Reshaping a minibinder against a bacterial SCP2 domain protein

The target, an SCP2 domain-containing protein from a Gammaproteobacteria bacterium: MDGKQVNKMADQRQAGTSYQLAQEIFVQGLAGDPANREFMGRHNRTIQFEIEGEPPFIVEVRDGRVAMREGVLADPDLGVKANPDVFRQVFRGLMSPGEAWMDDKWWVGGAFSDYVGTSWMMRLIKAGIRSRMQQIW

The starting binder, 83 residues long: LLHLIDFDNPKKRRQYEKLLRKLRNIIEKNPEFVDDPVFREELTDLMKEMLAYIIGIPSEKAEELDYEEAQEVIDELIEEAKQ

Here is the predicted structure of the unmutated complex.
Amino acid sequence: MDGKQVNKMADQRQAGTSYQLAQEIFVQGLAGDPANREFMGRHNRTIQFEIEGEPPFIVEVRDGRVAMREGVLADPDLGVKANPDVFRQVFRGLMSPGEAWMDDKWWVGGAFSDYVGTSWMMRLIKAGIRSRMQQIW
Amino acid sequence: LLHLIDFDNPKKRRQYEKLLRKLRNIIEKNPEFVDDPVFREELTDLMKEMLAYIIGIPSEKAEELDYEEAQEVIDELIEEAKQ
């Protein structure tokens, strides 16, 4: 299987991929709205996303800025594990991050102090969705 | 805070009991942080966020929930974990 065939499969999954949606919410929405900068700056954290059947990716929030990349960190500050349907519902605003956590539809945790930054991360996701909706509406 | 939960509703009661179990599990997995005020504050904020869901108010109105009452519940869970 050459790289062109792999790229076609990745292109077909690119519409609605969890990475693309996270990029839309964190980079375009959250980081694209200056109103979020103070709140984003309250912590410097890496968040490891592991979405079933999709390449894992990392969101780094540092000094009020966001960077994303595919890959796995050895020691992320926070982690999220979900299937793609739950991830999509959360990141499209159909289900809050807290609801998903309460109903065991996704896992949220961390390495250091395990849960410091969990509510901050949930609020970042909600803020990113709000800012993005204001941009495209 | 707790008076806003309809405990006569079996679904609401089960949701609250589940929340407490999840918070206990977090405390049990992090014994080195039970005296850390930042950890305690995070648990309290998380509890308020989840109580807004259980009560059925919009998430953005979770800040209206009594922080001190939620913190008292967290303190009780932490004290349970120390015995």
């Amino acid at each position: 299987m050459d790289g062109k065939q792999v790229n076609k499969m990745a292109d077909q999954r690119q519409a609605g991929t969890s990475y693309q949606l996270a990029q839309e919410i964190f980079v375009q929405g959250l980081a694209g709205d200056p109103a979020n900068r103070e709140f984003m700056g309250r912590h410097n954290r890496t968040i490891q996303f592991e979405i079933e059947g999709e390449p894992p990716f990392i969101v780094e929030v540092r000094d009020g800025r966001v960077a994303m990349r595919e890959g796995v960190l050895a020691d992320p500050d926070l982690g999220v594990k979900a299937n793609p349907d739950v991830f999509r519902q959360v990141f499209r605003g159909l289900m809050s991050p807290g609801e998903a956590w309460m109903d065991d539809k996704w896992w949220v945790g961390g390495a250091f102090s395990d849960y410091v930054g969990t509510s901050w991360m949930m609020r970042l996701i909600k803020a990113g969705i709000r800012s993005r909706m204001q941009q495209i509406w | 805070l707790l008076h806003l939960i309809d405990f006569d509703n079996p679904k609401k009661r089960r949701q609250y009991e589940k929340l407490l179990r999840k918070l206990r599990n977090i405390i049990e997995k992090n014994p080195e942080f039970v005296d850390d005020p930042v950890f305690r504050e995070e648990l309290t904020d998380l509890m308020k966020e989840m109580l807004a869901y259980i009560i059925g108010i919009p998430s953005e109105k979770a800040e209206e929930l009594d922080y001190e009452e939620a913190q008292e519940v967290i303190d009780e869970l932490i004290e349970e974990a120390k015995q």

The site centered on target residues 96 to 126, where a hydrophobic patch including Trp101, Met102, Tyr115 and Met122 lay among charged side chains. The binder met it mainly with its first two helices. All structures and binding effects here were computed, and none was tested experimentally. Each mutant was made from the best binder so far, called the template, and compared with it.

The p.Glu72Lys mutation gave a predicted gain and entered the template. Neither residue at this position in the binder's third helix held a steady target contact, so the contacts left the benefit of the charge reversal unexplained.

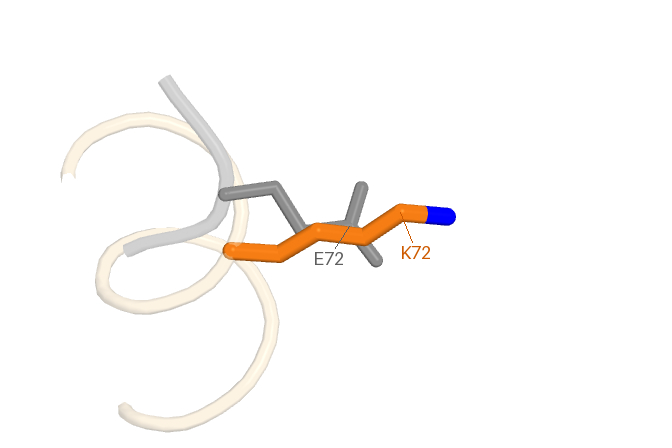
The p.Glu72Lys mutation, old side chain in gray and new in orange, with no target residues (blue in the close-ups) near enough to draw. These views use one predicted model apiece and draw its polar contacts as dashes; some don't hold up in repeat predictions, and the text doesn't count them.

With p.Glu42Thr, in the second helix, came a large predicted loss. The glutamate had formed a salt bridge with target Arg45, hydrogen-bonded to the Gly117 backbone and rested against Val116. Threonine, short and neutral, only lay against Tyr115. Salt bridges from binder Glu60 and Glu63 also vanished, suggesting a wider disturbance.

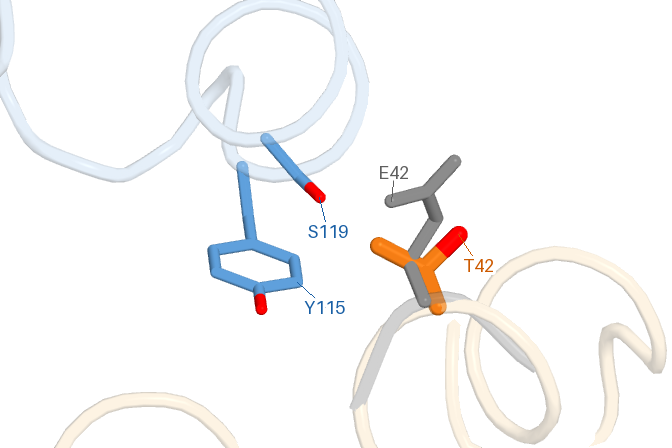
The p.Glu42Thr mutation near target Tyr115 and Ser119, with the old binder laid onto the new pose.

Combining p.Lys18Arg and p.Leu19Lys in the first helix produced a large predicted loss. Lys18 had hydrogen-bonded to the backbone of target Met102, while Leu19 nestled against Trp101 and Met102. The mutant could not be placed reliably on the target. A new charge against that greasy surface was a plausible cause, though the mutations were not separated.

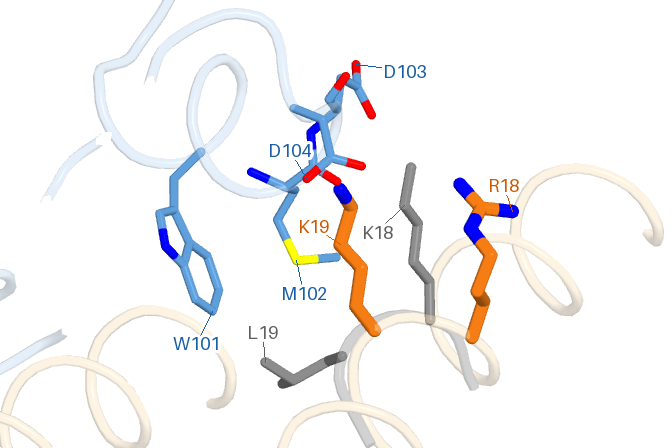
The p.Leu19Lys and p.Lys18Arg mutations, laid onto the earlier pose beside target Trp101, Met102, Asp103 and Asp104.

The loop mutation p.Phe33Ile left predicted binding about the same and was not kept. Phenylalanine had leaned on target Phe112, whereas isoleucine merely grazed Ser113. New packing from binder Phe39 and Tyr53 may have compensated.

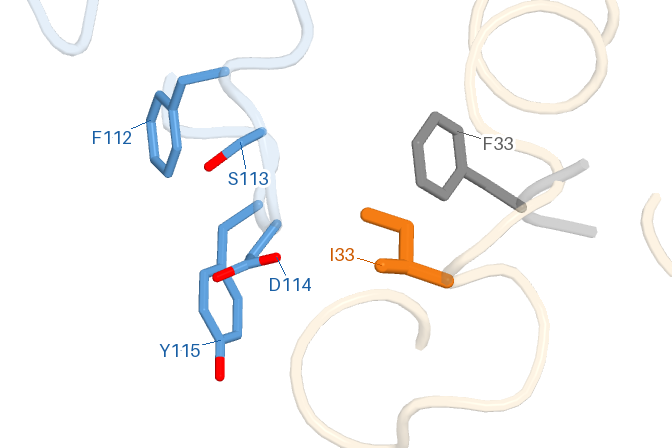
The p.Phe33Ile mutation beside target Phe112, Ser113, Asp114 and Tyr115.

Together, p.Val38Thr and p.Glu63Asp brought a predicted gain, and both joined the template. In the second helix, Thr38 brushed target Tyr115 where valine had made no lasting contact. In a loop, the shorter Asp63 kept the salt bridge to target Arg123 but gave up the one to target Arg42. Binder Glu49 also settled against Ser119 and Arg123. Neither mutation could be credited alone.

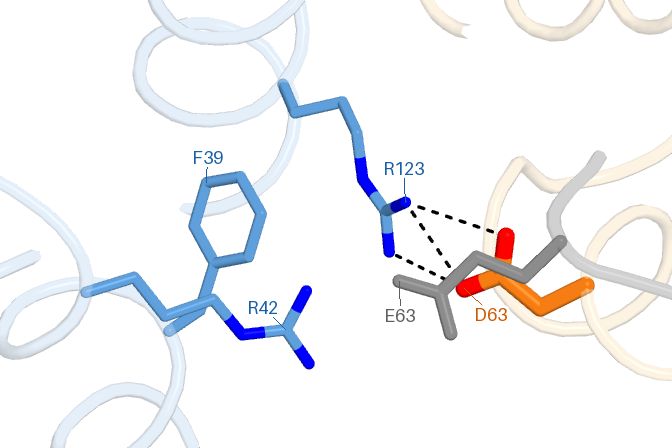
The p.Glu63Asp mutation with target Phe39, Arg42 and Arg123.

A predicted loss followed p.Glu49Asp, in the second helix. Glutamate had stretched along target Ser119, Met122 and Arg123 and paired with Lys126. Aspartate hydrogen-bonded to Ser119 and paired with Arg123 instead. The charge was unchanged, so the missing methylene and the packing it allowed probably mattered.

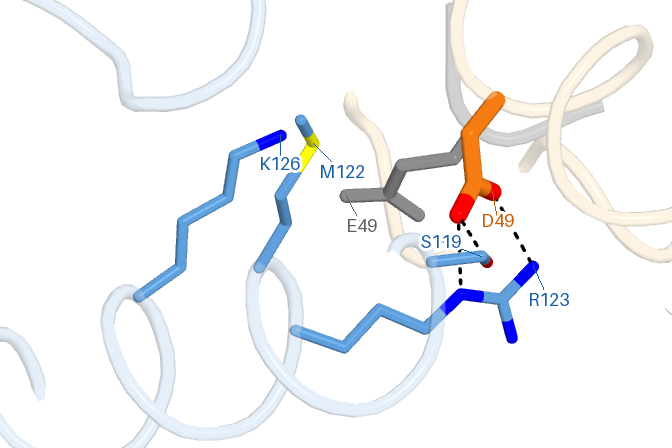
The p.Glu49Asp mutation among target Ser119, Met122, Arg123 and Lys126.

The mutant carrying p.Lys18Arg and p.Glu42Gly showed a predicted loss. Arg18 retained lysine's packing against target Met102 and its salt bridge to Asp103, but not the hydrogen bond to the Met102 backbone. Gly42 surrendered the links to target Arg45 and Gly117, and glycine also tends to weaken helices. Either mutation could have contributed.

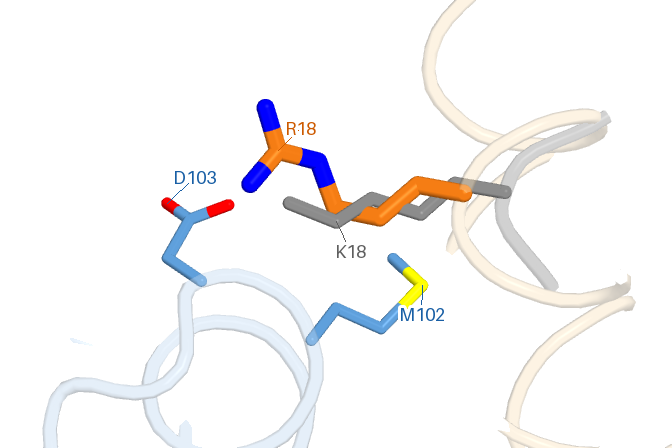
The p.Lys18Arg mutation beside target Met102 and Asp103.

For p.Lys22Tyr, in the first helix, the predicted loss was large. Lysine had laid its carbon chain across target Trp101 and Met102, while its amine bound the Trp101 backbone and Asp104. The tyrosine mutant yielded no trustworthy complex. The spot seemed to need a slender chain with a compact charged tip.

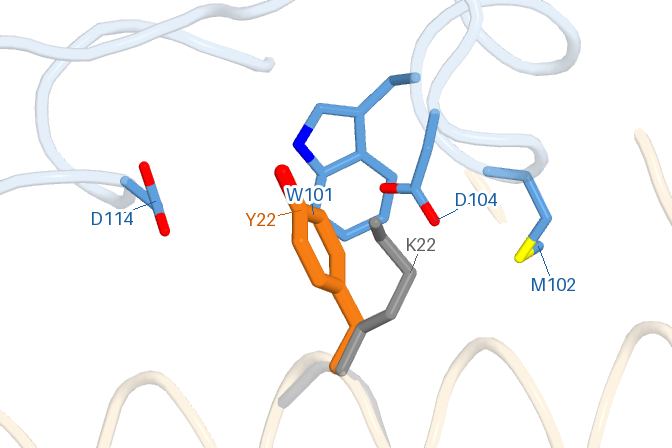
The p.Lys22Tyr mutation, laid onto the earlier pose near target Trp101, Met102, Asp104 and Asp114.

Predicted binding hardly moved with p.Phe39Met, and the template stayed as it was. Both residues at this second-helix position rested against target Tyr115, suggesting that hydrophobic contact sufficed without an aromatic ring.

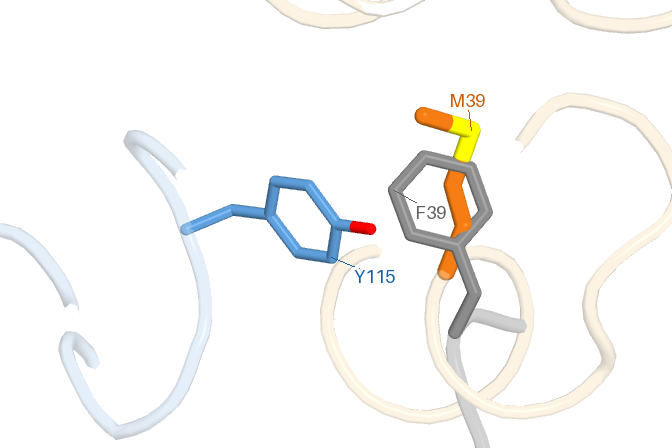
The p.Phe39Met mutation next to target Tyr115.

On its own, p.Lys18Asn caused a large predicted loss. Asparagine only skimmed target Met102, without the backbone hydrogen bond or the salt bridge to Asp103. It apparently lacked the reach and charge that lysine brought to this acidic edge.

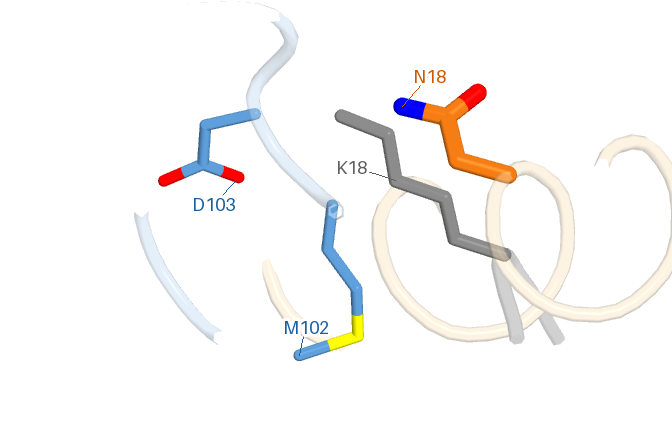
The p.Lys18Asn mutation beside target Met102 and Asp103.

Pairing p.Leu19Ile with p.Glu42Asp led to a large predicted loss. Ile19, branched closer to the backbone, still met target Met102 but no longer Trp101. Asp42 stayed negative yet reached neither target Arg45 nor the Gly117 backbone. Both conservative swaps shed contacts, and their shares of the loss were unknown.

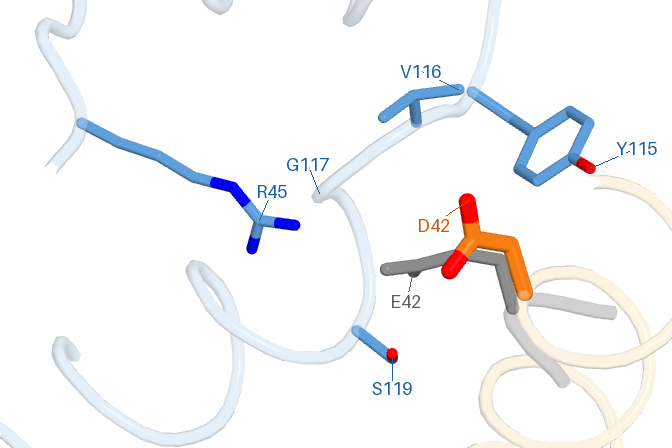
The p.Glu42Asp mutation with target Arg45, Tyr115, Val116, Gly117 and Ser119.

The second-helix mutation p.Met50Ala delivered a predicted gain and was carried forward. Methionine had touched target Gly98, Trp101, Met102 and Met122, while alanine met just Trp101 and Met102. Binder Leu46 picked up Met122, Asp45 paired with target Arg123, and Glu42 traded target Arg45 for a hydrogen bond to Ser119. A small, helix-friendly residue may have let the surfaces settle together more comfortably.

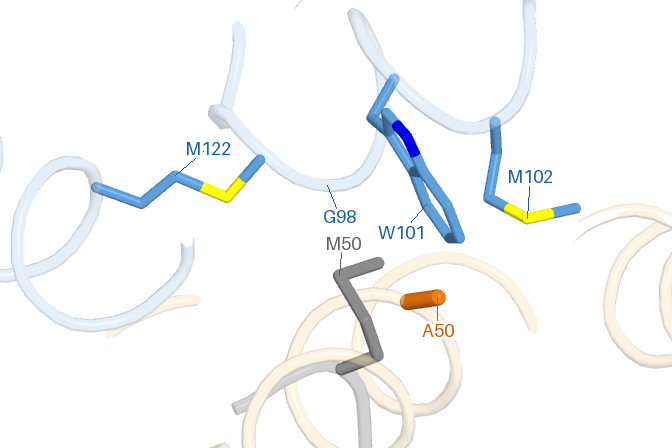
The p.Met50Ala mutation facing target Gly98, Trp101, Met102 and Met122.

Introducing p.Pro31Gly in a loop and p.Lys48Arg in the second helix resulted in a predicted gain, and the template took both. Neither position held onto the target before or after, so any effect was presumably indirect. Binder Glu42 regained target Arg45 and the Gly117 backbone in place of its Ser119 bond, while the bridge from binder Asp45 to Arg123 disappeared.

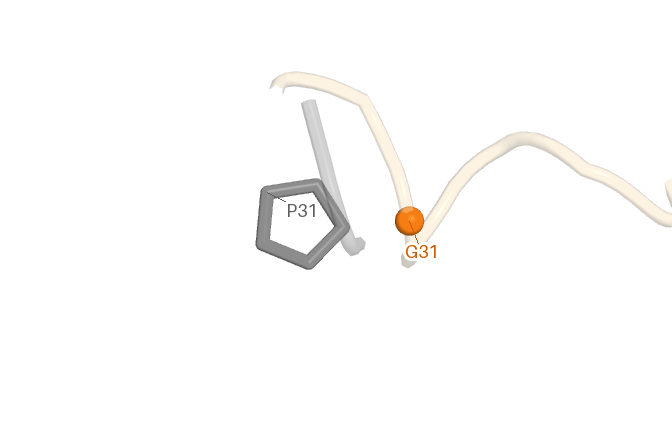
The p.Pro31Gly mutation, with no target residue close enough to draw.

The p.Lys22Arg mutant registered a large predicted loss. Its position on the target was too uncertain to read contacts from. Arginine preserved the charge, but its broad tip perhaps could not fit where lysine met the target's Trp101 backbone and Asp104. As with tyrosine, shape appeared to matter.

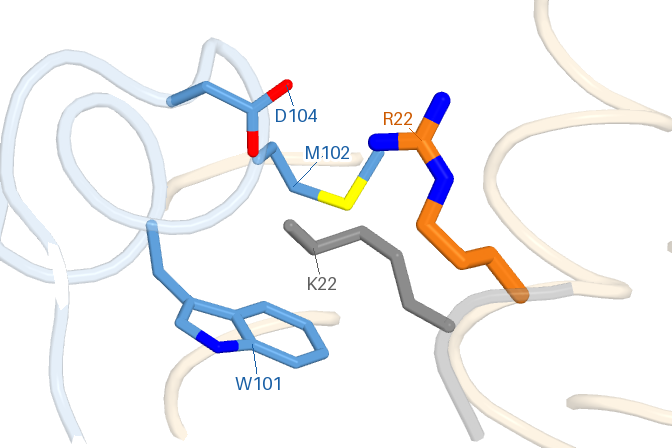
The p.Lys22Arg mutation, laid onto the earlier pose beside target Trp101, Met102 and Asp104.

In the second helix, p.Glu41Tyr with p.Glu49Asp gave a predicted loss. Position 41 only exchanged a glancing contact with target Arg42 for one with His43. Asp49 kept target Met122 and the Lys126 salt bridge, but lost the packing and backbone hydrogen bond at Gly98. That fitted the earlier result for aspartate, although tyrosine may have contributed.

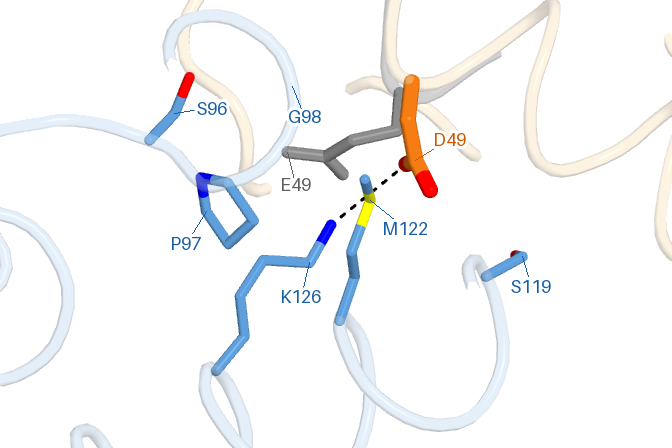
The p.Glu49Asp mutation near target Gly98, Ser119, Met122 and Lys126.

A large predicted loss accompanied p.Ile54Leu and p.Ser59Asp. Leu54, in the second helix, lost isoleucine's faint contact with target Met102. In the following loop, Ser59 had hydrogen-bonded to target Lys126 through both side chain and backbone. Aspartate still touched that lysine but formed neither these bonds nor a salt bridge, despite the opposite charges. The blame could not be divided between the mutations.

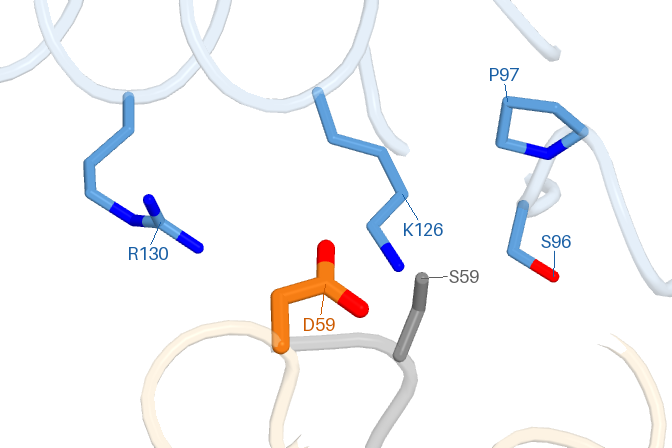
The p.Ser59Asp mutation with target Ser96, Pro97, Lys126 and Arg130.

The best design carried p.Pro31Gly, p.Val38Thr, p.Lys48Arg, p.Met50Ala, p.Glu63Asp and p.Glu72Lys. It showed a large predicted gain over the start, with a confidently modeled interface.

Its sequence: LLHLIDFDNPKKRRQYEKLLRKLRNIIEKNGEFVDDPTFREELTDLMREALAYIIGIPSEKADELDYEEAQKVIDELIEEAKQ

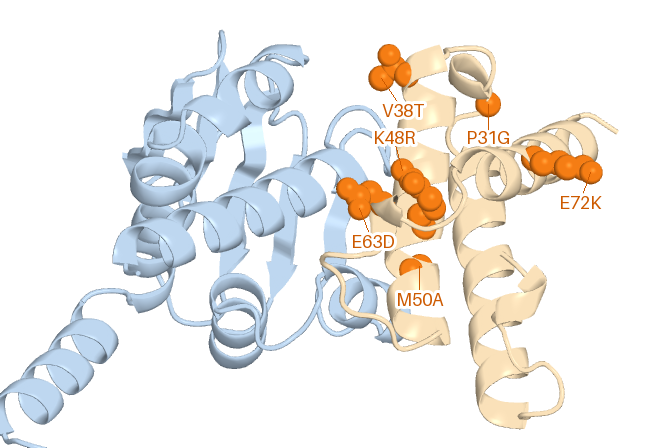
The final complex, target in pale blue and binder in pale orange, with side chains that differ from the start as orange spheres.

Overall, the predictions favored hydrophobic cover for target Trp101, Met102, Tyr115 and Met122, supplied by binder Leu19, Ile26, Phe39, Leu43, Leu46 and Tyr53. Methionine served about as well at position 39, and alanine was preferred to methionine at 50.

Around that core, they favored precisely sized polar side chains. Binder Lys18 and Lys22 reached the backbone and acidic residues of target 101 to 104. Binder Glu42 engaged target Arg45 and Gly117, while Glu49 and Ser59 held target Lys126. The changes to avoid, by these predictions, were shortening Lys18, Glu42 or Glu49 and replacing Lys22 with something bulkier, even of the same charge. Changes at Leu19, Ile54 and Ser59 also looked risky, though they were only tried in pairs.